The target is a histidine kinase from Sediminicola, possibly a single domain of it.

Target sequence: MKEVPHLNYIRELSGGDEVLEKKFIALIKNEFPIEKEIYLENLEDKKYKDTRQMVQKLKPKLNFLGLQEGYRLALRYEEDLQYEDPKLQKEFLEILERIESYINTL

Starting antibody Fv, with VH and VL each numbered sequentially: VH: EVKLVESGGGLVKPGGSLKLSCAASGFTFSDFIMSWVRQTPEKRLEWVVSIHDGGSIRYLDSVKGRFTVSRDNARNILYLQMTSLRSEDTAMYFCARSAFDEDELLLAMDVWGAGTSVTVSS VL: DVLMTQTPLSLPVSLGDQASISCRSSQTLELFEGYNLLDWFLQKPGQSPKLLIYKVSNRFSGVPDRFSGSGSGTDFTLKISRVEAEDLGVYYCFQSLFVPLTFGGGTKLEIK

Co-folded model of the target and the binder:
């Protein structure tokens, strides 16, 4: 069963305040596409140190959008990239695509 | 004035139960995330649980299934029902409120009670 | 769980000295660019913790400007420019980005 993104964690962190919630959503919508693009460029160029740094940047957003399995996968992927092993890149890309599709509906 | 007052602590044997209360005043209680945080005899601070009105409840893993948080918004009281108590649950238990500031994207524990002491010992 | 490591564990100072306390997290605390979910608390002797600094560098209401915070990602610092007697106690860093929410082990600021 595929894990899907949601706003439950953002709402919890926002304490029920709709203005704060909207600000968090706006920040994700602004930053995520840029970070995804940089991640893909670094991976294509086999710059695994820089790729790992982008996974580190993207990880909190997975947690923030409720993607707990995706967050755990990102931890393993980050560790693999430390040893220049991009074996989880397909799975991680699938997570990024789900996030992109979701935030475009917001 | 915003104020939190804990009560219900005491001495209990392993396997026992206690129910802690936190009386809140000076703010609209139902609008805020409330938390229980404990401080061990070694002075370590451990977050235990947070509860948002209408939101999910997340517990520290070591207390899951043994502790239950609840809130009574009509009476402005936060509760922590503790069961199957262990020696490692010995601590000062604080309740805390999370402050919010939309311009600063702030959600931080700004008000703490004085705490109530729980000792689990044979 | 995100491990929060504070150094030093004990920091003896003379009144008027500058003090510096380090906090390191096992995961980045940066949720958005320039936005790190790292707070500092002070627990004075016999009292409960009190919020001192939120989001790395923002002084909570009533906190003197001799307190300053800095850092990003995994490395954070709290500085006190001139230590006063009322500053003595235990300082804790705290992250609220990942559940379980976690505190550092504490740094005791005490007089030499």
């Amino acid at each position: 069963m595929k894990e899907v993104p949601h706003l439950n964690y953002i709402r919890e962190l926002s304490g029920g305040d709709e203005v704060l919630e909207k600000k968090f959503i706006a920040l994700i919508k602004n930053e995520f596409p840029i970070e995804k693009e940089i991640y893909l460029e670094n991976l294509e160029d086999k710059k695994y140190k820089d790729t790992r740094q982008m996974v580190q940047k993207l990880k909190p957003k997975l947690n923030f959008l409720g993607l707990q399995e995706g967050y755990r996968l990102a931890l393993r992927y980050e560790e693999d990239l430390q040893y220049e092993d991009p074996k989880l890149q397909k799975e991680f890309l699938e997570i990024l695509e789900r996030i992109e599709s979701y935030i475009n509906t917001l | 004035e915003v104020k939190l007052v804990e009560s219900g602590g005491g001495l209990v044997k392993p396997g026992g139960s206690l129910k802690l209360s936190c009386a809140a005043s000076g703010f609209t209680f139902s609008d805020f995330i409330m938390s229980w945080v404990r401080q061990t005899p070694e002075k370590r601070l451990e977050w235990v649980v947070s509860i948002h009105d209408g939101g999910s409840i997340r517990y520290l893993d070591s207390v899951k299934g043994r502790f239950t948080v609840s809130r009574d918004n009509a009476r402005n009281i936060l509760y922590l029902q503790m069961t199957s108590l262990r020696s490692e649950d010995t601590a000062m238990y604080f309740c805390a409120r999370s402050a919010f500031d939309e311009d600063e994207l702030l959600l931080a524990m700004d008000v703490w009670g004085a705490g109530t002491s729980v000792t689990v010992s044979s | 769980d995100v491990l929060m490591t504070q150094t030093p564990l004990s920091l003896p100072v003379s009144l008027g000295d500058q003090a510096s306390i380090s906090c390191r997290s096992s995961q980045t605390l940066e949720l958005f660019e320039g936005y790190n979910l790292l707070d500092w608390f002070l627990q004075k002797p016999g009292q409960s913790p009190k919020l001192l600094i939120y989001k790395v560098s923002n002084r909570f209401s009533g906190v003197p400007d001799r307190f300053s915070g800095s850092g990003s990602g995994t490395d954070f610092t709290l500085k006190i420019s001139r230590v006063e007697a009322e500053d003595l106690g235990v300082y804790y860093c705290f992250q609220s980005l990942f559940v379980p929410l976690t505190f550092g082990g504490g740094t005791k600021l005490e007089i030499k």

All structures and binding effects described here are model predictions, not experimental findings.

## VL Phe32Gln

Owing to VL Phe32Gln, the complex is predicted to weaken. In the template, the starting design, this CDR-L1 ring lies against the target's Phe24, Leu27, Ile28, Glu31, Lys61 and Phe64. The mutant cannot be placed on the target with confidence, so its contacts are unknown. A polar, flexible glutamine is probably a poor cover for this largely hydrophobic patch.

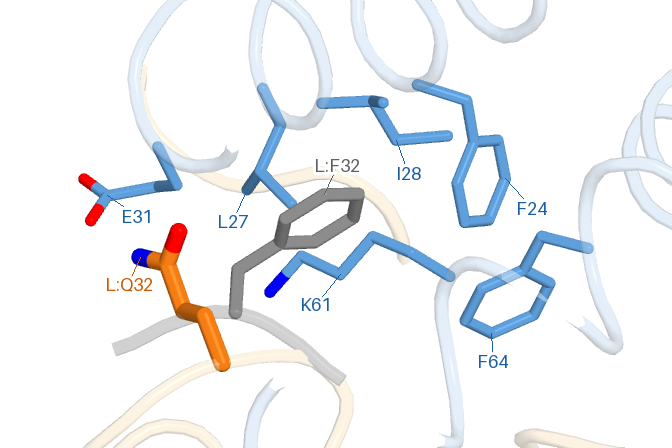
VL Phe32Gln, with the old side chain in gray, the new one in orange and target Phe24, Leu27, Ile28, Glu31, Lys61 and Phe64 in blue. Here and below, any dashes link polar atoms that lie close in one sampled model; a bond that most other predictions lack is treated as absent in the text.

## VH Leu105Phe

VH Leu105Phe appears detrimental to predicted binding. The leucine, in CDR-H3, rests against target Lys23 and Phe24, while the mutant has no reliable pose. Phenylalanine is also hydrophobic, but its larger, rigid ring may be hard to fit between the loop and the target helix.

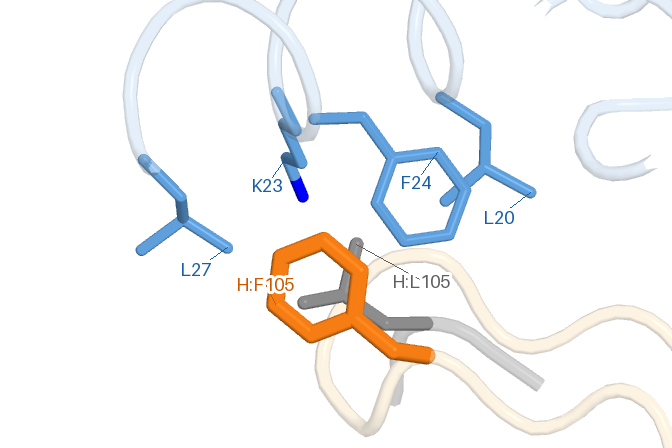
VH Leu105Phe beside target Leu20, Lys23, Phe24 and Leu27.

## VH Leu105Glu/VL Leu97Arg

Given VH Leu105Glu/VL Leu97Arg, the model expects diminished binding. In the template, VH Leu105 meets target Lys23 and Phe24, and VL Leu97 in CDR-L3 forms a backbone hydrogen bond with target Tyr9. The mutant's placement is uncertain. Both substitutions bring charge close to nonpolar surface, where shedding water is costly, and either could be responsible.

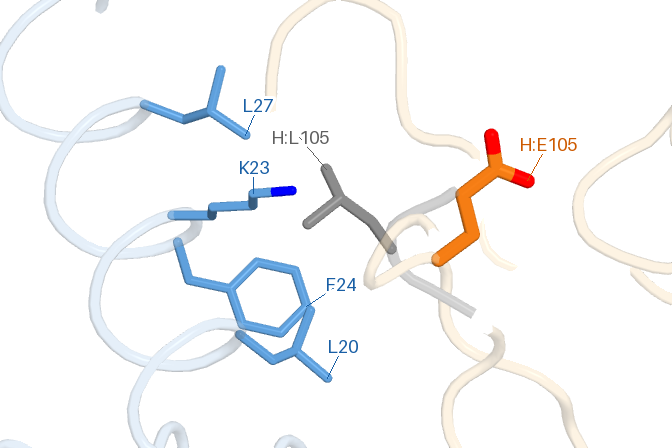
VH Leu105Glu laid onto the template's pose, near target Leu20, Lys23, Phe24 and Leu27.

## VL Leu31Ser

Modeling suggests that, upon VL Leu31Ser, the binder loses affinity for the target. This CDR-L1 leucine nestles against target Pro60 and Phe64 and makes a backbone hydrogen bond with target Lys61. No dependable pose emerges with serine. A backbone bond needs no particular side chain, so the likelier cost is the missing hydrophobic bulk.

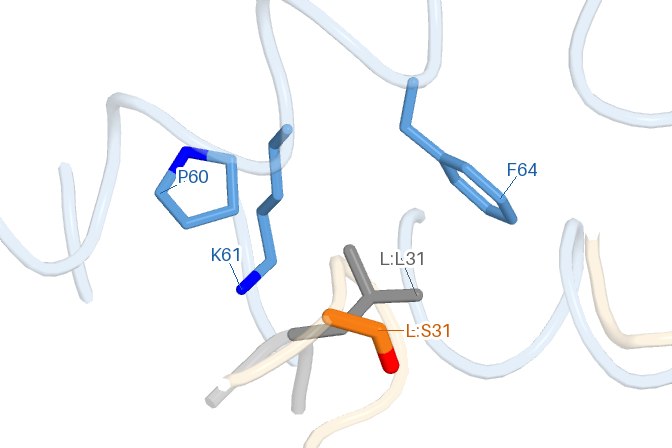
VL Leu31Ser laid onto the template's pose, near target Pro60, Lys61 and Phe64.

## VH His52Phe/Arg58Asn

VH His52Phe/Arg58Asn makes predicted binding weaker. Both positions are in CDR-H2, where VH His52 touches target Gly15 and hydrogen-bonds to its backbone, and VH Arg58 only grazes target Glu12. The mutant's contacts cannot be established. Phenylalanine cannot make histidine's hydrogen bond, and asparagine removes a positive charge near the glutamate, but this pair does not separate the two effects.

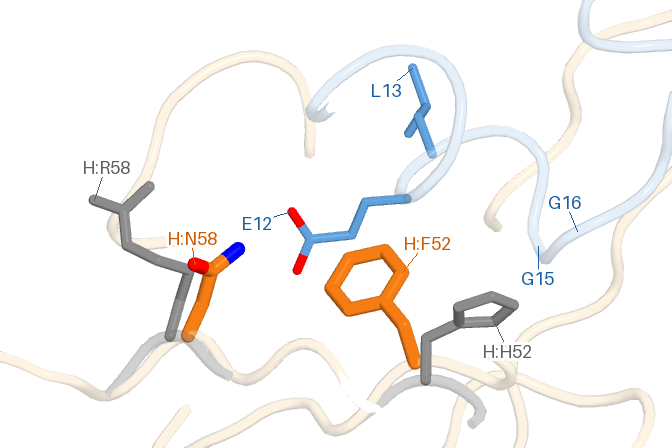
VH His52Phe/Arg58Asn laid onto the template's pose, near target Glu12, Leu13, Gly15 and Gly16.

## VH Ile33Thr/Ser56Ala

Owing to VH Ile33Thr/Ser56Ala, the modeled complex weakens. VH Ile33 in CDR-H1 leans on target Gly15, while VH Ser56 in CDR-H2 has only marginal contact with target Glu12. The model settles on no trustworthy pose for the mutant. The smaller, more polar threonine may cover the glycine less well, though the loss of the serine hydroxyl could also matter.

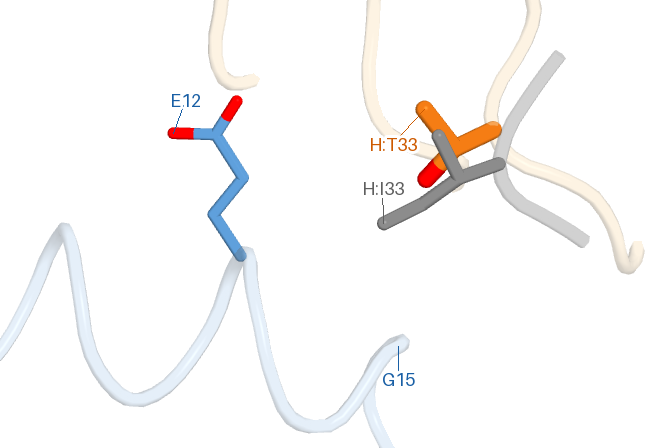
VH Ile33Thr near target Glu12 and Gly15.

## VL Val99Pro

VL Val99Pro appears beneficial to predicted binding. The valine in CDR-L3 just brushes target Tyr9, and the proline has no consistent contact with the target. The gains lie elsewhere: VH Arg58 forms a salt bridge with target Glu12, and VL Phe98 comes against target Pro60. Proline restricts the backbone, so it may hold the loop in a shape that presents the neighboring ring better. This mutant becomes the template.

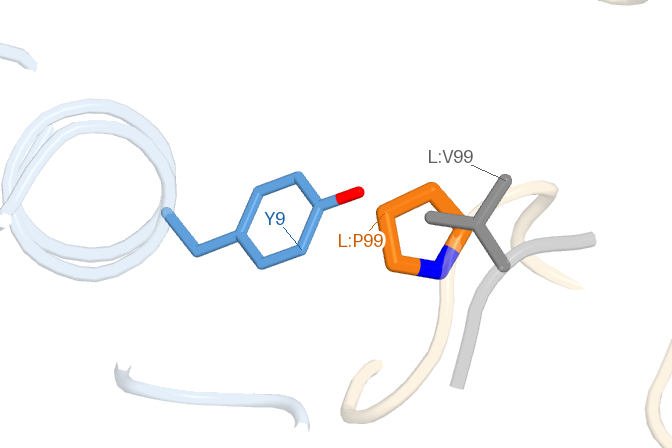
VL Val99Pro near target Tyr9.

## VH His52Phe

Given VH His52Phe, this time alone, the model expects diminished binding. The histidine contacts target Gly15, whereas the phenylalanine lies against target Glu12 and Leu13. VH Asp53 takes over at Gly15, and VL Thr28 and VL Leu97 gain contact with target Gln56 and Phe64, respectively. Meanwhile VH Glu102 loses its contact with target Val19 and its backbone hydrogen bond with target Lys23, though it also escapes the like charge of target Asp17. The ring may shift the binder's seating, but these mixed changes do not clearly explain the decline.

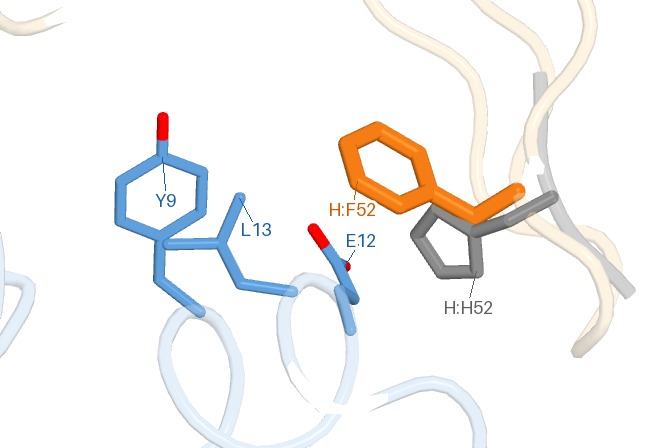
VH His52Phe near target Tyr9, Glu12 and Leu13, with the template laid onto the mutant's pose.

## VH Arg58His/Leu105Gly

Modeling suggests that, upon VH Arg58His/Leu105Gly, the binder gains a great deal of affinity for the target. The histidine keeps the arginine's contact with target Tyr9 but gives up the salt bridge with target Glu12. The leucine, which rests on target Lys23 in the template, gives way to a glycine that only skims target Leu13 and Leu20.

Next door, VH Leu106 now settles against target Leu13 and forms a backbone-to-backbone hydrogen bond with it, and VH Phe100 reaches target Gly15 as VH His52 leaves it. VH Glu102 loses target Val19, along with its unfavorable closeness to target Asp17. Glycine's small size and flexibility may let CDR-H3 reseat, although neither substitution is tested alone. Both are carried into the new template.

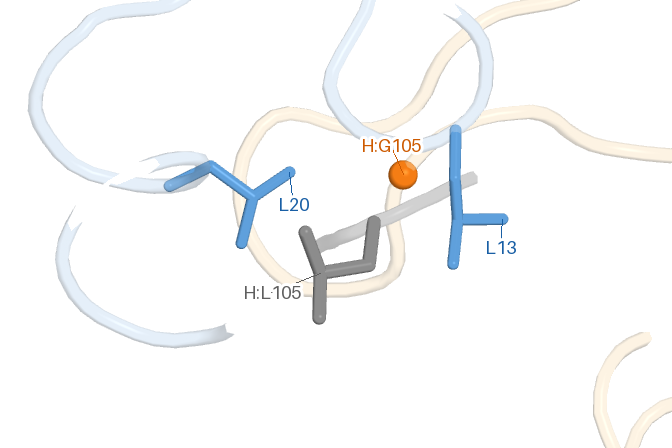
VH Leu105Gly near target Leu13 and Leu20, with the previous template laid onto the mutant's pose.

## VL Phe98Lys

VL Phe98Lys makes predicted binding much weaker. The template's ring sits against target Pro60 and Tyr71, and the mutant cannot be positioned reliably. Lysine lacks the flat face that suits these cyclic side chains, and its charge may be unwelcome near target Lys59.

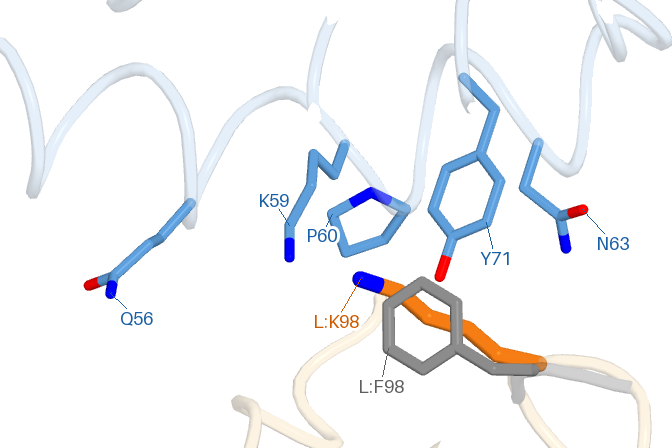
VL Phe98Lys laid onto the template's pose, among target Gln56, Lys59, Pro60, Asn63 and Tyr71.

## VH Asp103Glu/VL Tyr35Leu

Owing to VH Asp103Glu/VL Tyr35Leu, the complex is predicted to weaken sharply. The aspartate only grazes target Leu20 and Lys23, and the glutamate gains a backbone hydrogen bond with that lysine. VL Tyr35 in CDR-L1 covers target Leu13 and Phe24, but leucine keeps no lasting hold on the target. Elsewhere, VL Glu33 gains a salt bridge with target Lys57, and VH Phe100 loses target Asp17. The new polar contacts apparently do not offset the lost packing, though the blame cannot be assigned to one substitution.

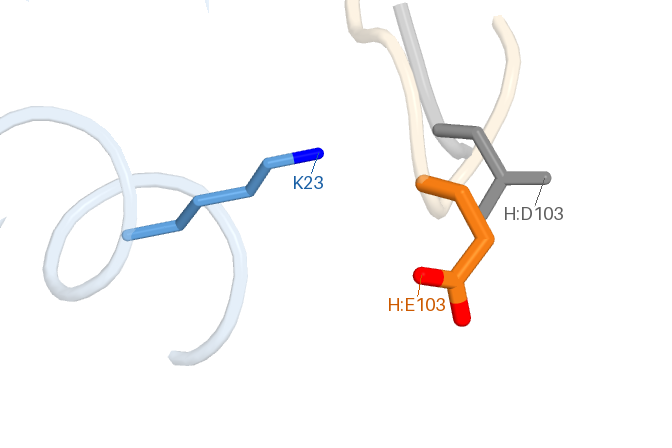
VH Asp103Glu beside target Lys23.

## VL Tyr35Asn/Phe98Leu

VL Tyr35Asn/Phe98Leu appears highly detrimental to predicted binding. It removes both the ring that meets target Leu13 and Phe24 and the ring that meets target Pro60 and Tyr71, and the mutant's pose is unresolved. Asparagine is short and polar, while leucine is hydrophobic but lacks an aromatic face. Either loss, or both, could account for the drop.

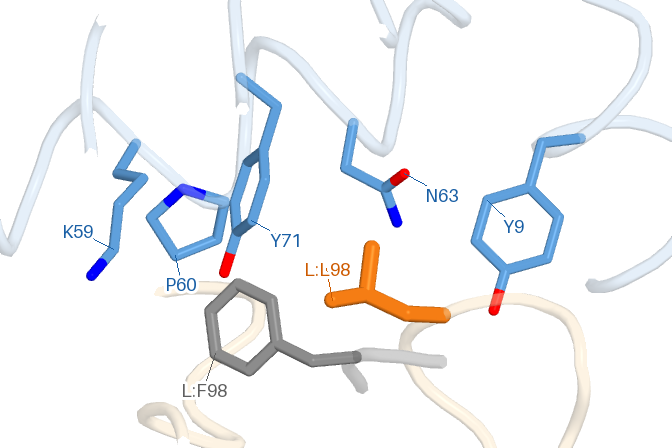
VL Phe98Leu among target Tyr9, Lys59, Pro60, Asn63 and Tyr71.

## VL Tyr35Trp/Leu37Ile

Given VL Tyr35Trp/Leu37Ile, the model expects greatly diminished binding. Tryptophan keeps the tyrosine's contact with target Phe24 but not with target Leu13. Isoleucine, branched closer to the backbone, fails to maintain the leucine's contact with target Phe64. The salt bridge between VL Glu33 and target Lys57 appears again without rescuing the design. Both substitutions preserve the general chemistry, which suggests that exact shape matters at one or both positions.

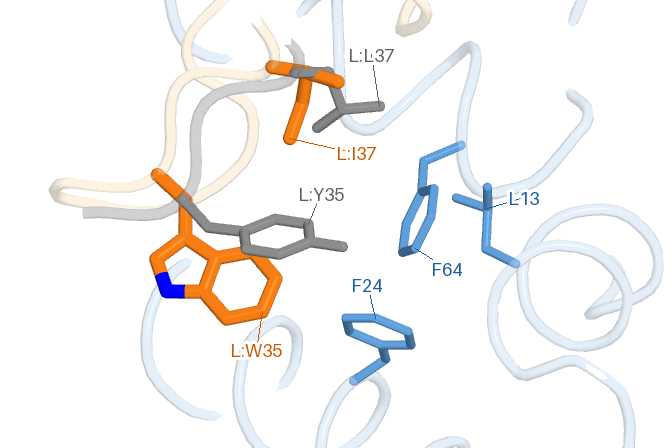
VL Tyr35Trp/Leu37Ile near target Leu13, Phe24 and Phe64.

## VH Phe100Tyr/Gly105Ala

Modeling suggests that, upon VH Phe100Tyr/Gly105Ala, the binder loses much affinity for the target. Tyrosine meets the same target residues as phenylalanine: Ser14, Gly15, Asp17 and Leu20. Alanine presses on target Leu20, which glycine only skims. VH Leu106 loses its backbone bond with target Leu13, VL Tyr35 also leaves Leu13, and VH His58 leaves target Tyr9. In exchange, VH Leu107 touches Leu13 and VL Ser96 makes a backbone hydrogen bond with Tyr9. Even a methyl group at VH position 105 may unseat the loop, but the tyrosine hydroxyl cannot be ruled out as a cause.

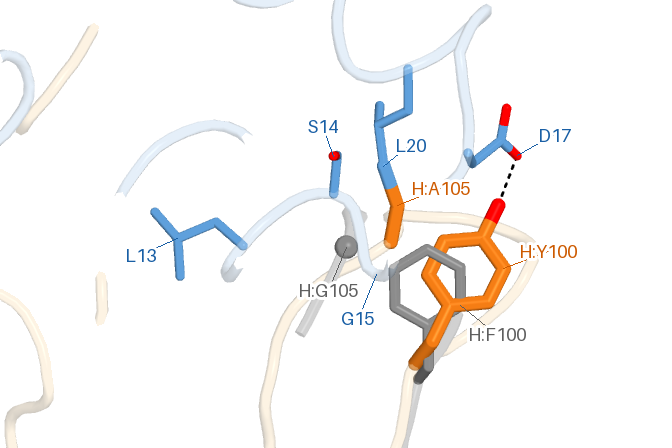
VH Phe100Tyr/Gly105Ala beside target Leu13, Ser14, Gly15, Asp17 and Leu20.

## VH Asp101Gln/VL Leu97Met

VH Asp101Gln/VL Leu97Met makes predicted binding far weaker. VH Asp101 has only a glancing contact with target Leu20, whereas VL Leu97 in this template fits against target Pro60 and Phe64 and forms a backbone hydrogen bond with target Asn63. The mutant yields no credible pose. The more flexible methionine may fit less snugly, or the aspartate may help shape CDR-H3; the contacts do not decide between these.

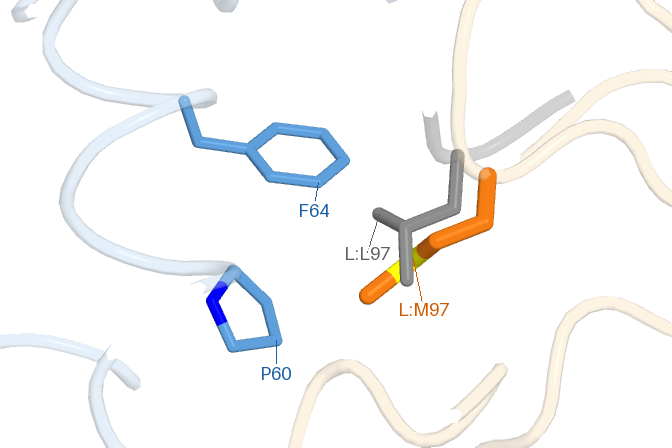
VL Leu97Met near target Pro60 and Phe64.

## VH Phe100Lys

Owing to VH Phe100Lys, the modeled complex weakens greatly. Phenylalanine spans target Ser14, Gly15, Asp17 and Leu20. Lysine keeps only Gly15, adding a hydrogen bond to its backbone, and forms no salt bridge with Asp17. VH His58 also loses target Tyr9. The hydrogen bond seems a poor trade for the ring's broad coverage.

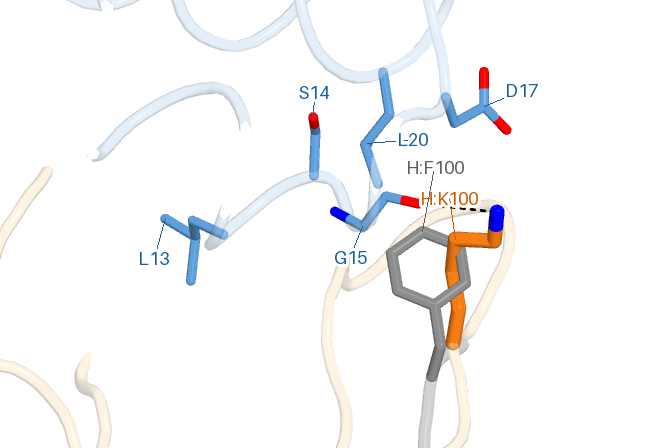
VH Phe100Lys beside target Leu13, Ser14, Gly15, Asp17 and Leu20.

## Overall design

The best design combines VH Arg58His/Leu105Gly with VL Val99Pro. It is predicted to bind far better than the starting design, and its interface is modeled with confidence.

Final sequence: VH: EVKLVESGGGLVKPGGSLKLSCAASGFTFSDFIMSWVRQTPEKRLEWVVSIHDGGSIHYLDSVKGRFTVSRDNARNILYLQMTSLRSEDTAMYFCARSAFDEDEGLLAMDVWGAGTSVTVSS VL: DVLMTQTPLSLPVSLGDQASISCRSSQTLELFEGYNLLDWFLQKPGQSPKLLIYKVSNRFSGVPDRFSGSGSGTDFTLKISRVEAEDLGVYYCFQSLFPPLTFGGGTKLEIK

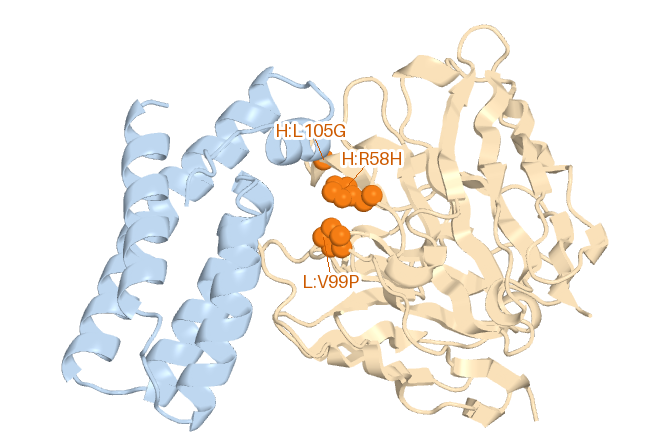
The whole final complex, with the target in pale blue, the binder in pale orange and the side chains that differ from the start as orange spheres.

## What the target wants

The predictions favor well-fitted hydrophobic side chains across the target's helices. In CDR-L1, that means VL Phe32 over target Phe24, Leu27 and Ile28, VL Leu31 against Pro60 and Phe64, VL Tyr35 across Leu13 and Phe24, and VL Leu37 at Phe64. In CDR-L3, they favor VL Leu97 against target Pro60 and Phe64 and the ring of VL Phe98 against Pro60 and Tyr71, followed by a proline at VL position 99. Backbone hydrogen bonds with target Glu31, Lys61 and Asn63, and a hydrogen bond from VL Gln27 to target Lys59, complete this side.

In VH, the predictions favor Phe100 over the target's Ser14 to Leu20 stretch, and Leu106 against target Leu13 with their backbones bonded. The preferred pairing has glycine at VH position 105 and histidine at VH position 58, beside target Tyr9. Support for these two, and for VL Tyr35, Leu37 and Leu97, comes from double mutants and is less certain position by position.

The predictions disfavor polar or charged replacements for the hydrophobic anchors and phenylalanine at VH position 52 or 105. Similar-looking swaps also call for caution, and a new salt bridge or hydrogen bond is not expected to make up for lost packing.